# A helical minibinder against 2-phospho-L-lactate guanylyltransferase

The target is 2-phospho-L-lactate guanylyltransferase, an enzyme from the archaeal class Methanopyri. The site is a surface of helices and loops where hydrophobic side chains lie among charged ones. An 85-residue minibinder meets it with its second and third helices.

Target sequence, possibly one domain of the protein: MRFVVPFADRGDRKTRLSSCMDEETRERFALAMLRHVVRVLSKFGEVEVVTPDSSLSVPGTKVRRSDASLDELPLPDGEFGLVMSDLPLLSEEDVERALEGLKDADVVLCPSRRGGTSGVFVRKGVRFRPTFGGVSFPRNLRRAEKQGVEVAVVKSLGFFADVDEPEDLLDAALLGRREVAKIARSVVEV

Starting binder: MTPEELAAEVDRLIGILKTDPAKAEETVKALLTYSNMIFDGLNSRRRMLETGEFPGLTEEEAKRHMKIYRKALRKLAKALKDYNN

Structure prediction before any mutation:
């Protein structure tokens, strides 16, 4: 299995958290979440981080520099999983569910909080390009339907709980692990 | 949903989390959704108290809502911490 994990450039990371985190803390937090997602995905295959940041290094991954938008990311020709980096609660079971979905579907879509898409898994030989931004999950369902591919939806806690707004930090503070939880708890009072 | 109704739902879900492992994942997801609602509710009432403007509430109601929200959040946090350990 091959995974693509898009990651924002320095200075563009989690800017919606600016009301509660300074830039240095936002950078540390975004990197901590990326490392968590990579740690989980690496148990199932090779992970490629795709980022405009030419200086980024993530142990155990291939880092591909790209200025492409999320909608235009370089995607593998074969079977792949596209997974967002801001999933502090992502578990091995979440990934297992998505891969199981590919046994009976061409595309697996994993919705996130507020109607986004935090995971997209595509079967070998299937061409599917997701879109992002705003309420992307219904758009991706419609794109798959119009393309005539079989679609499965995997709803899980780990794919649901992306961190984009200050209130989302509570998820990481309450249930996160390691550096992700430590940083979140330093910012939010529970 | 009123703060009282939300607090009652948090209590109910905490009970389920402690007694029914088969429902644990859906219960945690619901509790996280309520924690976000509590966070928004607390921020809303804090802003009202700071500005002195109370759209849809009295000052007394805003203060009471904050007490209810804070208590519910503390119980929710303890329950999730206990579950995560």
């Amino acid at each position: 299995m091959r995974f693509v994990v898009p990651f924002a450039d320095r200075g563009d990371r989690k800017t919606r958290l600016s009301s509660c985190m300074d830039e240095e803390t936002r950078e540390r937090f975004a990197l901590a979440m990326l490392r968590h997602v990579v740690r989980v995905l690496s148990k199932f295959g090779e992970v490629e981080v795709v980022t405009p940041d030419s200086s980024l290094s993530v142990p155990g991954t291939k880092v591909r520099r790209s200025d492409a938008s999320l909608d235009e990311l370089p995607l593998p020709d074969g079977e792949f999983g596209l997974v967002m980096s801001d999933l502090p609660l992502l578990s091995e079971e979440d990934v297992e569910r998505a891969l199981e979905g590919l046994k009976d579907a061409d595309v697996v879509l994993c919705p996130s909080r507020r109607g986004g898409t935090s995971g997209v898994f595509v079967r070998k030989g299937v061409r599917f390009r997701p879109t992002f931004g705003g309420v992307s999950f219904p758009r991706n369902l419609r794109r798959a339907e119009k393309q005539g591919v079989e679609v499965a939806v995997v709803k899980s806690l780990g794919f649901f709980a992306d961190v984009d707004e200050p209130e989302d930090l509570l998820d990481a503070a309450l249930l996160g692990r390691r550096e992700v939880a430590k940083i979140a708890r330093s910012v939010v009072e529970v | 949903m009123t703060p009282e109704e939300l607090a009652a739902e948090v209590d109910r879900l905490i009970g389920i989390l402690k007694t029914d492992p088969a429902k644990a994942e859906e219960t945690v997801k619901a509790l996280l959704t309520y924690s976000n609602m509590i966070f928004d509710g607390l921020n809303s009432r804090r802003r009202m108290l700071e500005t002195g403007e109370f759209p849809g509430l009295t000052e007394e109601e805003a203060k009471r809502h904050m007490k209810i929200y804070r208590k519910a959040l503390r119980k929710l946090a303890k329950a999730l911490k206990d579950y995560n350990n």

All structures here are computed, as is every verdict on whether a mutation helps or hurts binding; nothing is measured. Each mutant is built from and compared with the baseline, the best design so far.

## Along helix 2

The first mutant, binder Glu25 to Gln, ranks worse than the starting design. Glu25 forms a salt bridge with target Arg97 and lies against target Leu157, hydrogen bonding to its backbone, although the target's acidic Asp94 is close. Glutamine keeps the shape without the charge, so losing the salt bridge is a plausible cause, but the mutant cannot be placed reliably enough to tell.

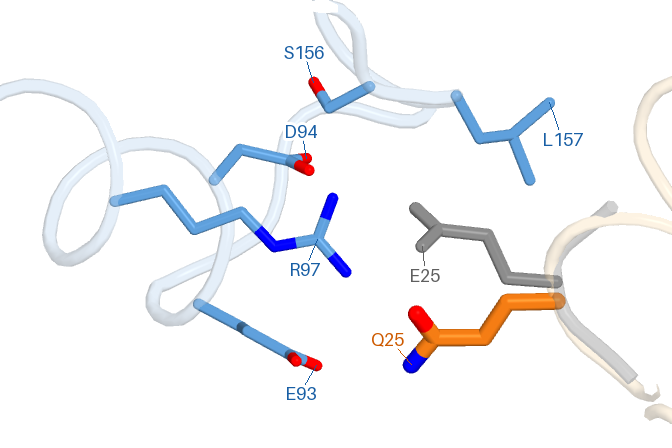
Glu25 to Gln, overlaid on the baseline pose, with the old side chain gray, the new one orange and target residues, including Asp94, Arg97 and Leu157, blue. Throughout, dashed lines are the polar contacts of just the one model drawn; some don't hold up in repeat predictions, and the text doesn't count them.

Changing binder Phe39 to His is predicted to be harmful. The phenyl ring rests against target Pro166, Glu167 and Leu170. A smaller, more polar ring probably covers this patch less well, though the mutant's pose is uncertain. Phe39 stays.

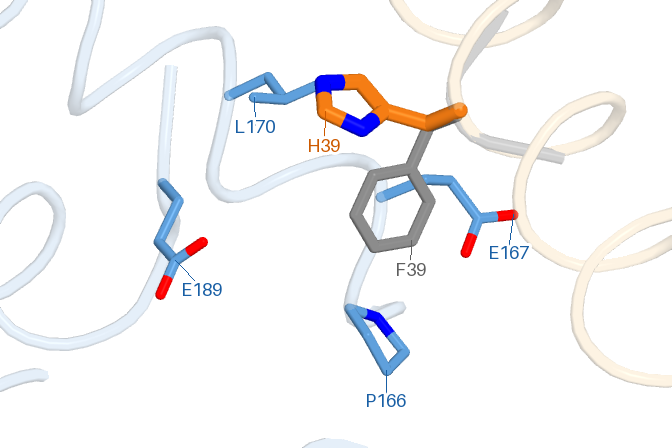
Phe39 to His, overlaid on the baseline pose beside target Pro166, Glu167 and Leu170.

With binder Asp40 to Arg, the modelled interaction gets much stronger. Aspartate puts a negative charge next to target Glu167, whereas arginine lies along that glutamate and forms a salt bridge with it, apparently turning repulsion into attraction. Binder Phe39 also gains contact with target Val188, and binder Leu80 with target Leu175. This mutant becomes the baseline.

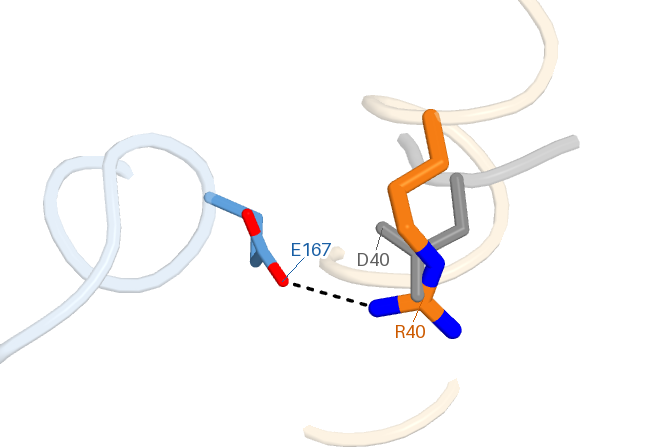
Asp40 to Arg beside target Glu167.

Binder Glu25 to Leu is expected to reduce affinity sharply and is not kept. Leucine still touches target Leu157, but gives up the backbone hydrogen bond, the salt bridge to Arg97 and a contact with Ser156. Hydrophobic contact alone seems a poor substitute for these polar interactions, even with the repulsion from target Asp94 gone.

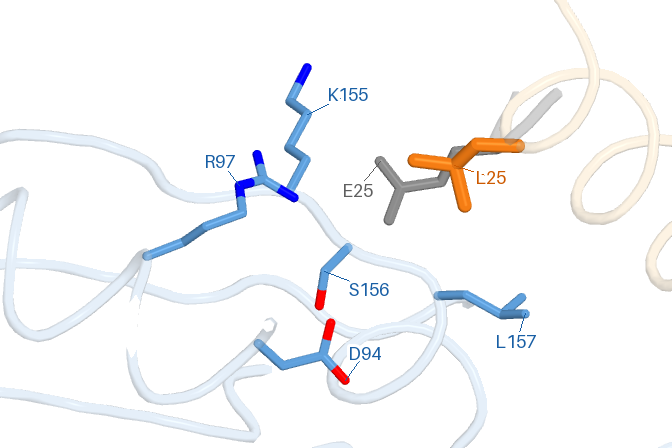
Glu25 to Leu among target Asp94, Arg97, Ser156 and Leu157.

## Helices 2 and 3, on and off the hydrophobic patch

In helix 3, binder Leu76 to Lys ranks far worse. Leucine only grazes target Leu174, and lysine finds no lasting partner. Elsewhere, binder Leu80 loses its packing with target Leu174, as does binder Glu25 with target Ser156 and Leu157. Such scattered losses suggest that Leu76 helps seat the helices, a job that little direct contact would reveal.

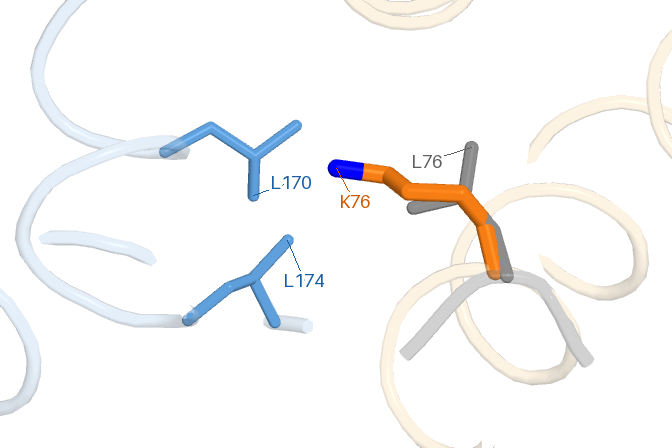
Leu76 to Lys near target Leu170 and Leu174.

After Leu32 to Tyr in helix 2, the binder is far less likely to bind, by the model. Leu32 fits against target Asp171 and Leu175. A bulky ring with a hydroxyl may not fit that space, but this remains a guess because no trustworthy pose emerges.

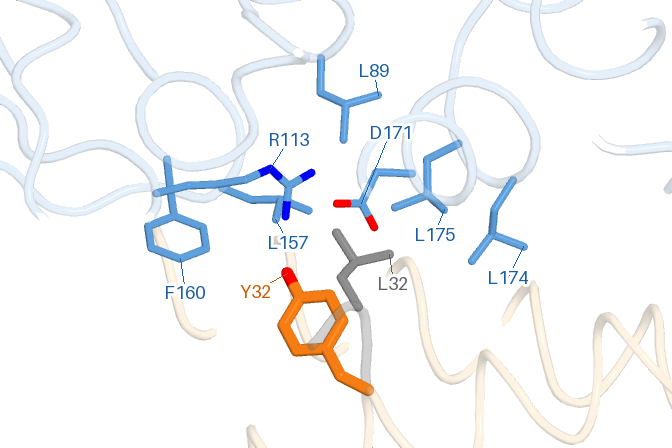
Leu32 to Tyr, with target residues including Phe160, Asp171, Leu174 and Leu175.

One turn earlier, binder Lys29 to Thr is predicted to be harmless, with no clear gain. Lysine reaches target Leu157 and Phe160, while the shorter threonine keeps only Phe160. The positive charge therefore looks dispensable. The baseline retains lysine.

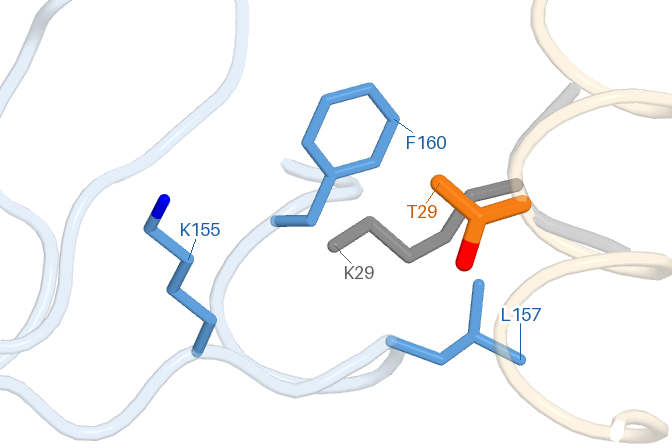
Lys29 to Thr beside target Lys155, Leu157 and Phe160.

Binder His65 to Glu, in helix 3, leaves the ranking about the same. Neither side chain makes sustained contact with the target, which probably explains the tolerance, although binder Leu80 does lose touch with target Leu175. The baseline still carries only Asp40 to Arg.

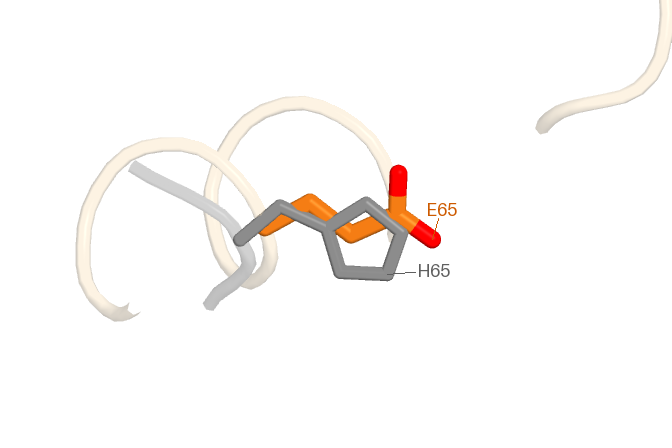
His65 to Glu, with no target residue near enough to be drawn.

## Opposite target Glu167

The modelled interaction gets much weaker with binder Arg40 to Glu. Arginine pairs with target Glu167, and glutamate would instead bring back the like charges of the starting design. The mutant has no dependable pose, but repulsion fits the behavior of both acidic residues.

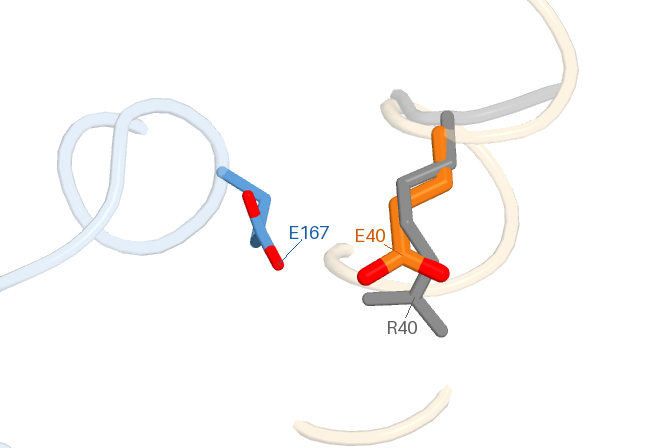
Arg40 to Glu next to target Glu167.

Binder Arg40 to Tyr also ranks far worse. Tyrosine loses both the salt bridge and the packing with target Glu167, and settles against nothing else on the target. Since it is neutral, this suggests that avoiding repulsion is not enough and that arginine's attraction matters in itself. Arg40 stays.

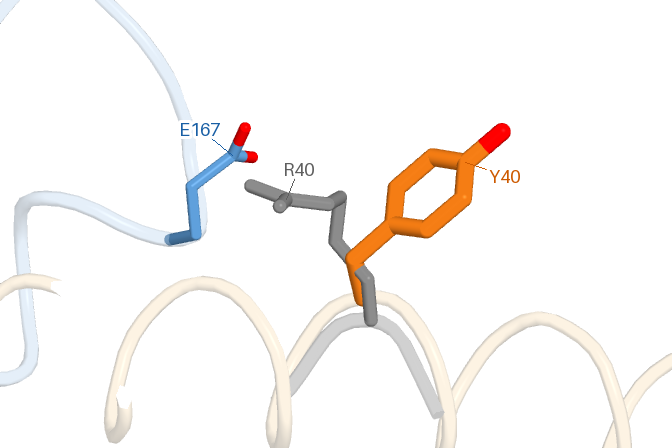
Arg40 to Tyr next to target Glu167.

## Across the face of both helices

Binder Leu80 to Ile, in helix 3, is expected to reduce affinity greatly. Both isomers touch target Leu174 and Leu175, and the only contact lost is between binder Glu25 and target Ser156. The contacts do not explain so large an effect. Isoleucine branches closer to the backbone, which may suit the helix or its packing less well.

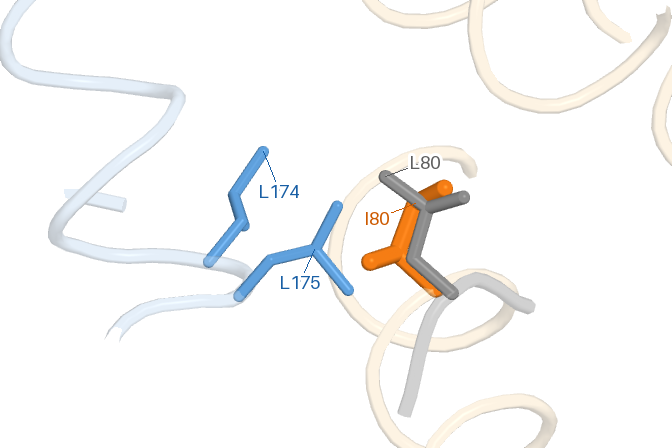
Leu80 to Ile against target Leu174 and Leu175.

In helix 2, binder Asn36 to Asp is predicted to be very harmful. Asparagine touches target Glu167 and hydrogen bonds to Asp168. Aspartate keeps the Glu167 contact and gains a salt bridge with target Arg113, but loses the hydrogen bond and sits near target Asp168 and Asp171. The surrounding negative charge appears to outweigh the new salt bridge.

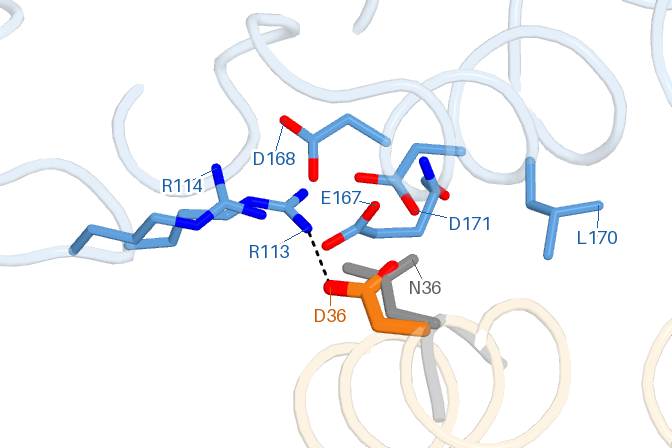
Asn36 to Asp among target Arg113, Glu167, Asp168 and Asp171.

Binder Thr33 to Trp ranks much worse. Threonine just brushes target Phe160, while tryptophan, for all its size, makes no persistent target contact. Binder Glu25 also loses its packing against target Leu157. The large ring may disturb how helix 2 sits, though the contacts leave the cause unclear.

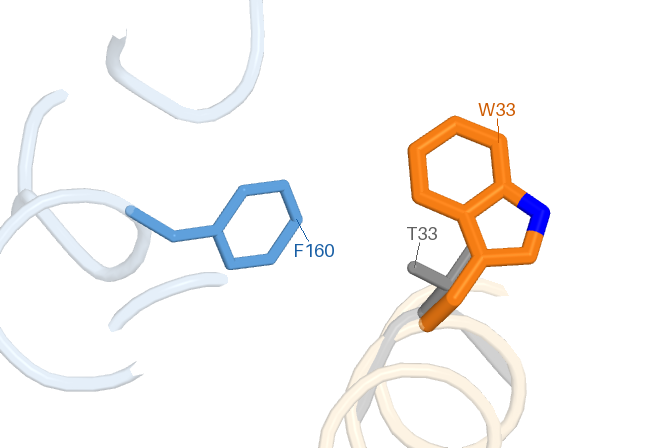
Thr33 to Trp near target Phe160.

By the model, Glu25 to Thr makes the binder far less likely to bind. The short, neutral threonine holds none of glutamate's contacts with target Arg97, Ser156 and Leu157. Taken with glutamine and leucine, it points to a need for a negative charge that can reach Arg97.

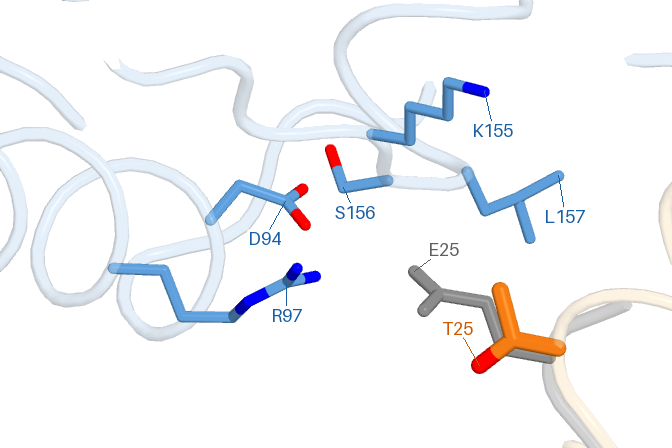
Glu25 to Thr among target Asp94, Arg97, Ser156 and Leu157.

Binder Leu80 to Asn greatly weakens the modelled interaction. Leucine covers target Leu174 and Leu175, whose side chains offer an amide no hydrogen bonds. The mutant's placement is unresolved, but together with isoleucine it suggests that both shape and hydrophobicity count here. None of the mutations in this section is carried forward.

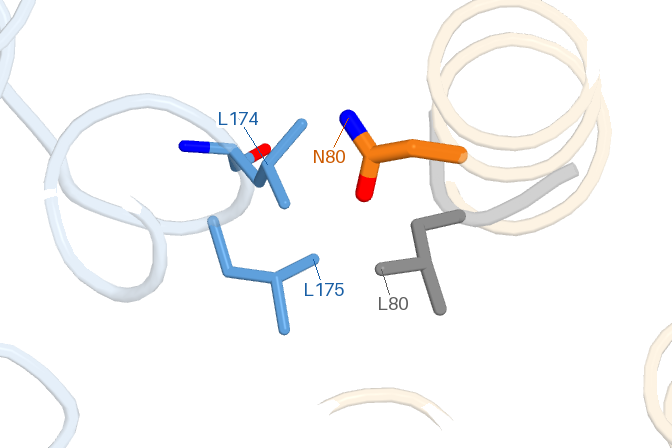
Leu80 to Asn, overlaid on the baseline pose beside target Leu174 and Leu175.

## The middle turns of helix 2

Binder Lys29 to Met is expected to enhance affinity. Methionine keeps lysine's contacts with target Leu157 and Phe160 and adds Ser156. Binder Asn36 gains a hydrogen bond to the backbone of target Glu167, while binder Leu80 loses contact with target Leu174. Threonine also removes the charge, without benefit, so the advantage probably comes from combining length with a nonpolar end. Met29 joins Arg40 in the baseline.

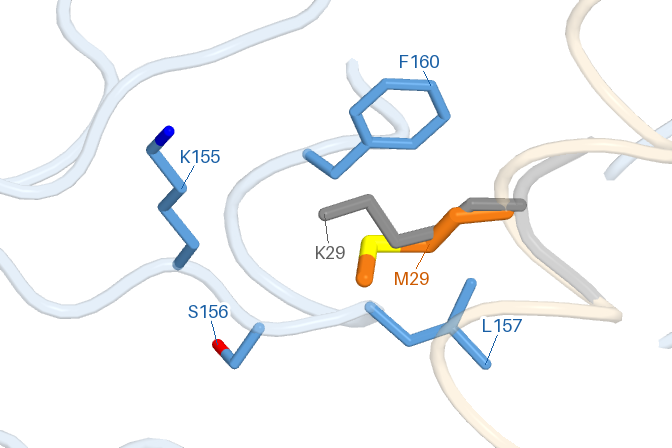
Lys29 to Met beside target Ser156, Leu157 and Phe160.

Binder Asn36 to Gln ranks better than this new baseline and is kept. With Met29 present, asparagine touches target Glu167 and hydrogen bonds to its backbone and to target Arg114. Glutamine trades those bonds for one to target Asp168 and rests against Arg113 and Glu167. Binder Leu76 and Leu80 also close onto target Leu174. The longer amide may let both helices settle better while avoiding aspartate's negative charge.

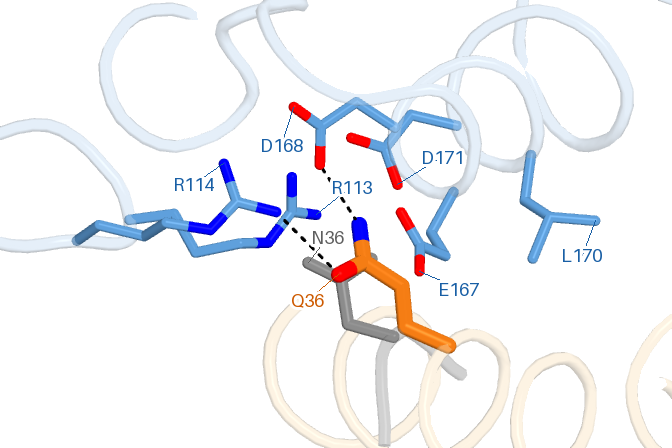
Asn36 to Gln among target Arg113, Arg114, Glu167 and Asp168.

## The whole interface

The best design overall combines Asp40 to Arg, Lys29 to Met and Asn36 to Gln. It ranks far better than the starting binder, and its interface is predicted with confidence.

Final binder: MTPEELAAEVDRLIGILKTDPAKAEETVMALLTYSQMIFRGLNSRRRMLETGEFPGLTEEEAKRHMKIYRKALRKLAKALKDYNN

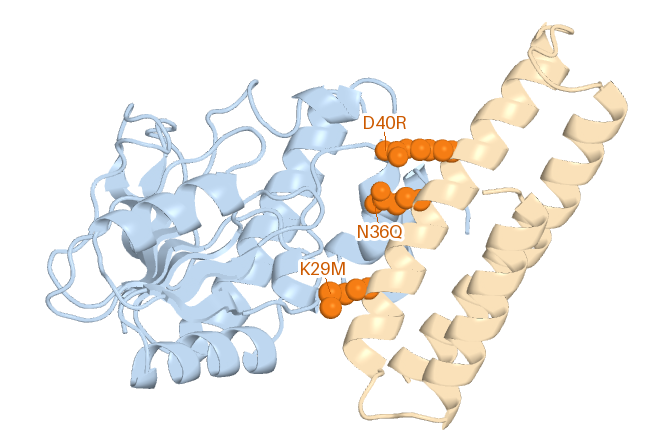
The final complex, with the target pale blue, the binder pale orange and the mutated side chains Met29, Gln36 and Arg40 as orange spheres.

The predictions favor a binder with complementary charges toward either end of helix 2's contact face: glutamate at position 25 for target Arg97, and arginine at 40 for target Glu167. Between them, position 36 does best with a neutral amide, preferably glutamine, that can hydrogen bond to target Asp168.

They also favor well-fitted hydrophobic side chains: methionine at 29 over target Leu157 and Phe160, leucine at 32 against target Leu175, phenylalanine at 39 beside target Leu170, and leucines at 76 and 80 by target Leu174. Position 65, away from the target, tolerates glutamate.

By the same predictions, the changes to avoid in the binder are losing the charge at 25 or 40, placing an acid at 36 or 40, adding a bulky ring at 32 or 33, and putting polar residues at 39, 76 or 80. At position 80, even isoleucine is predicted to be a poor substitute for leucine.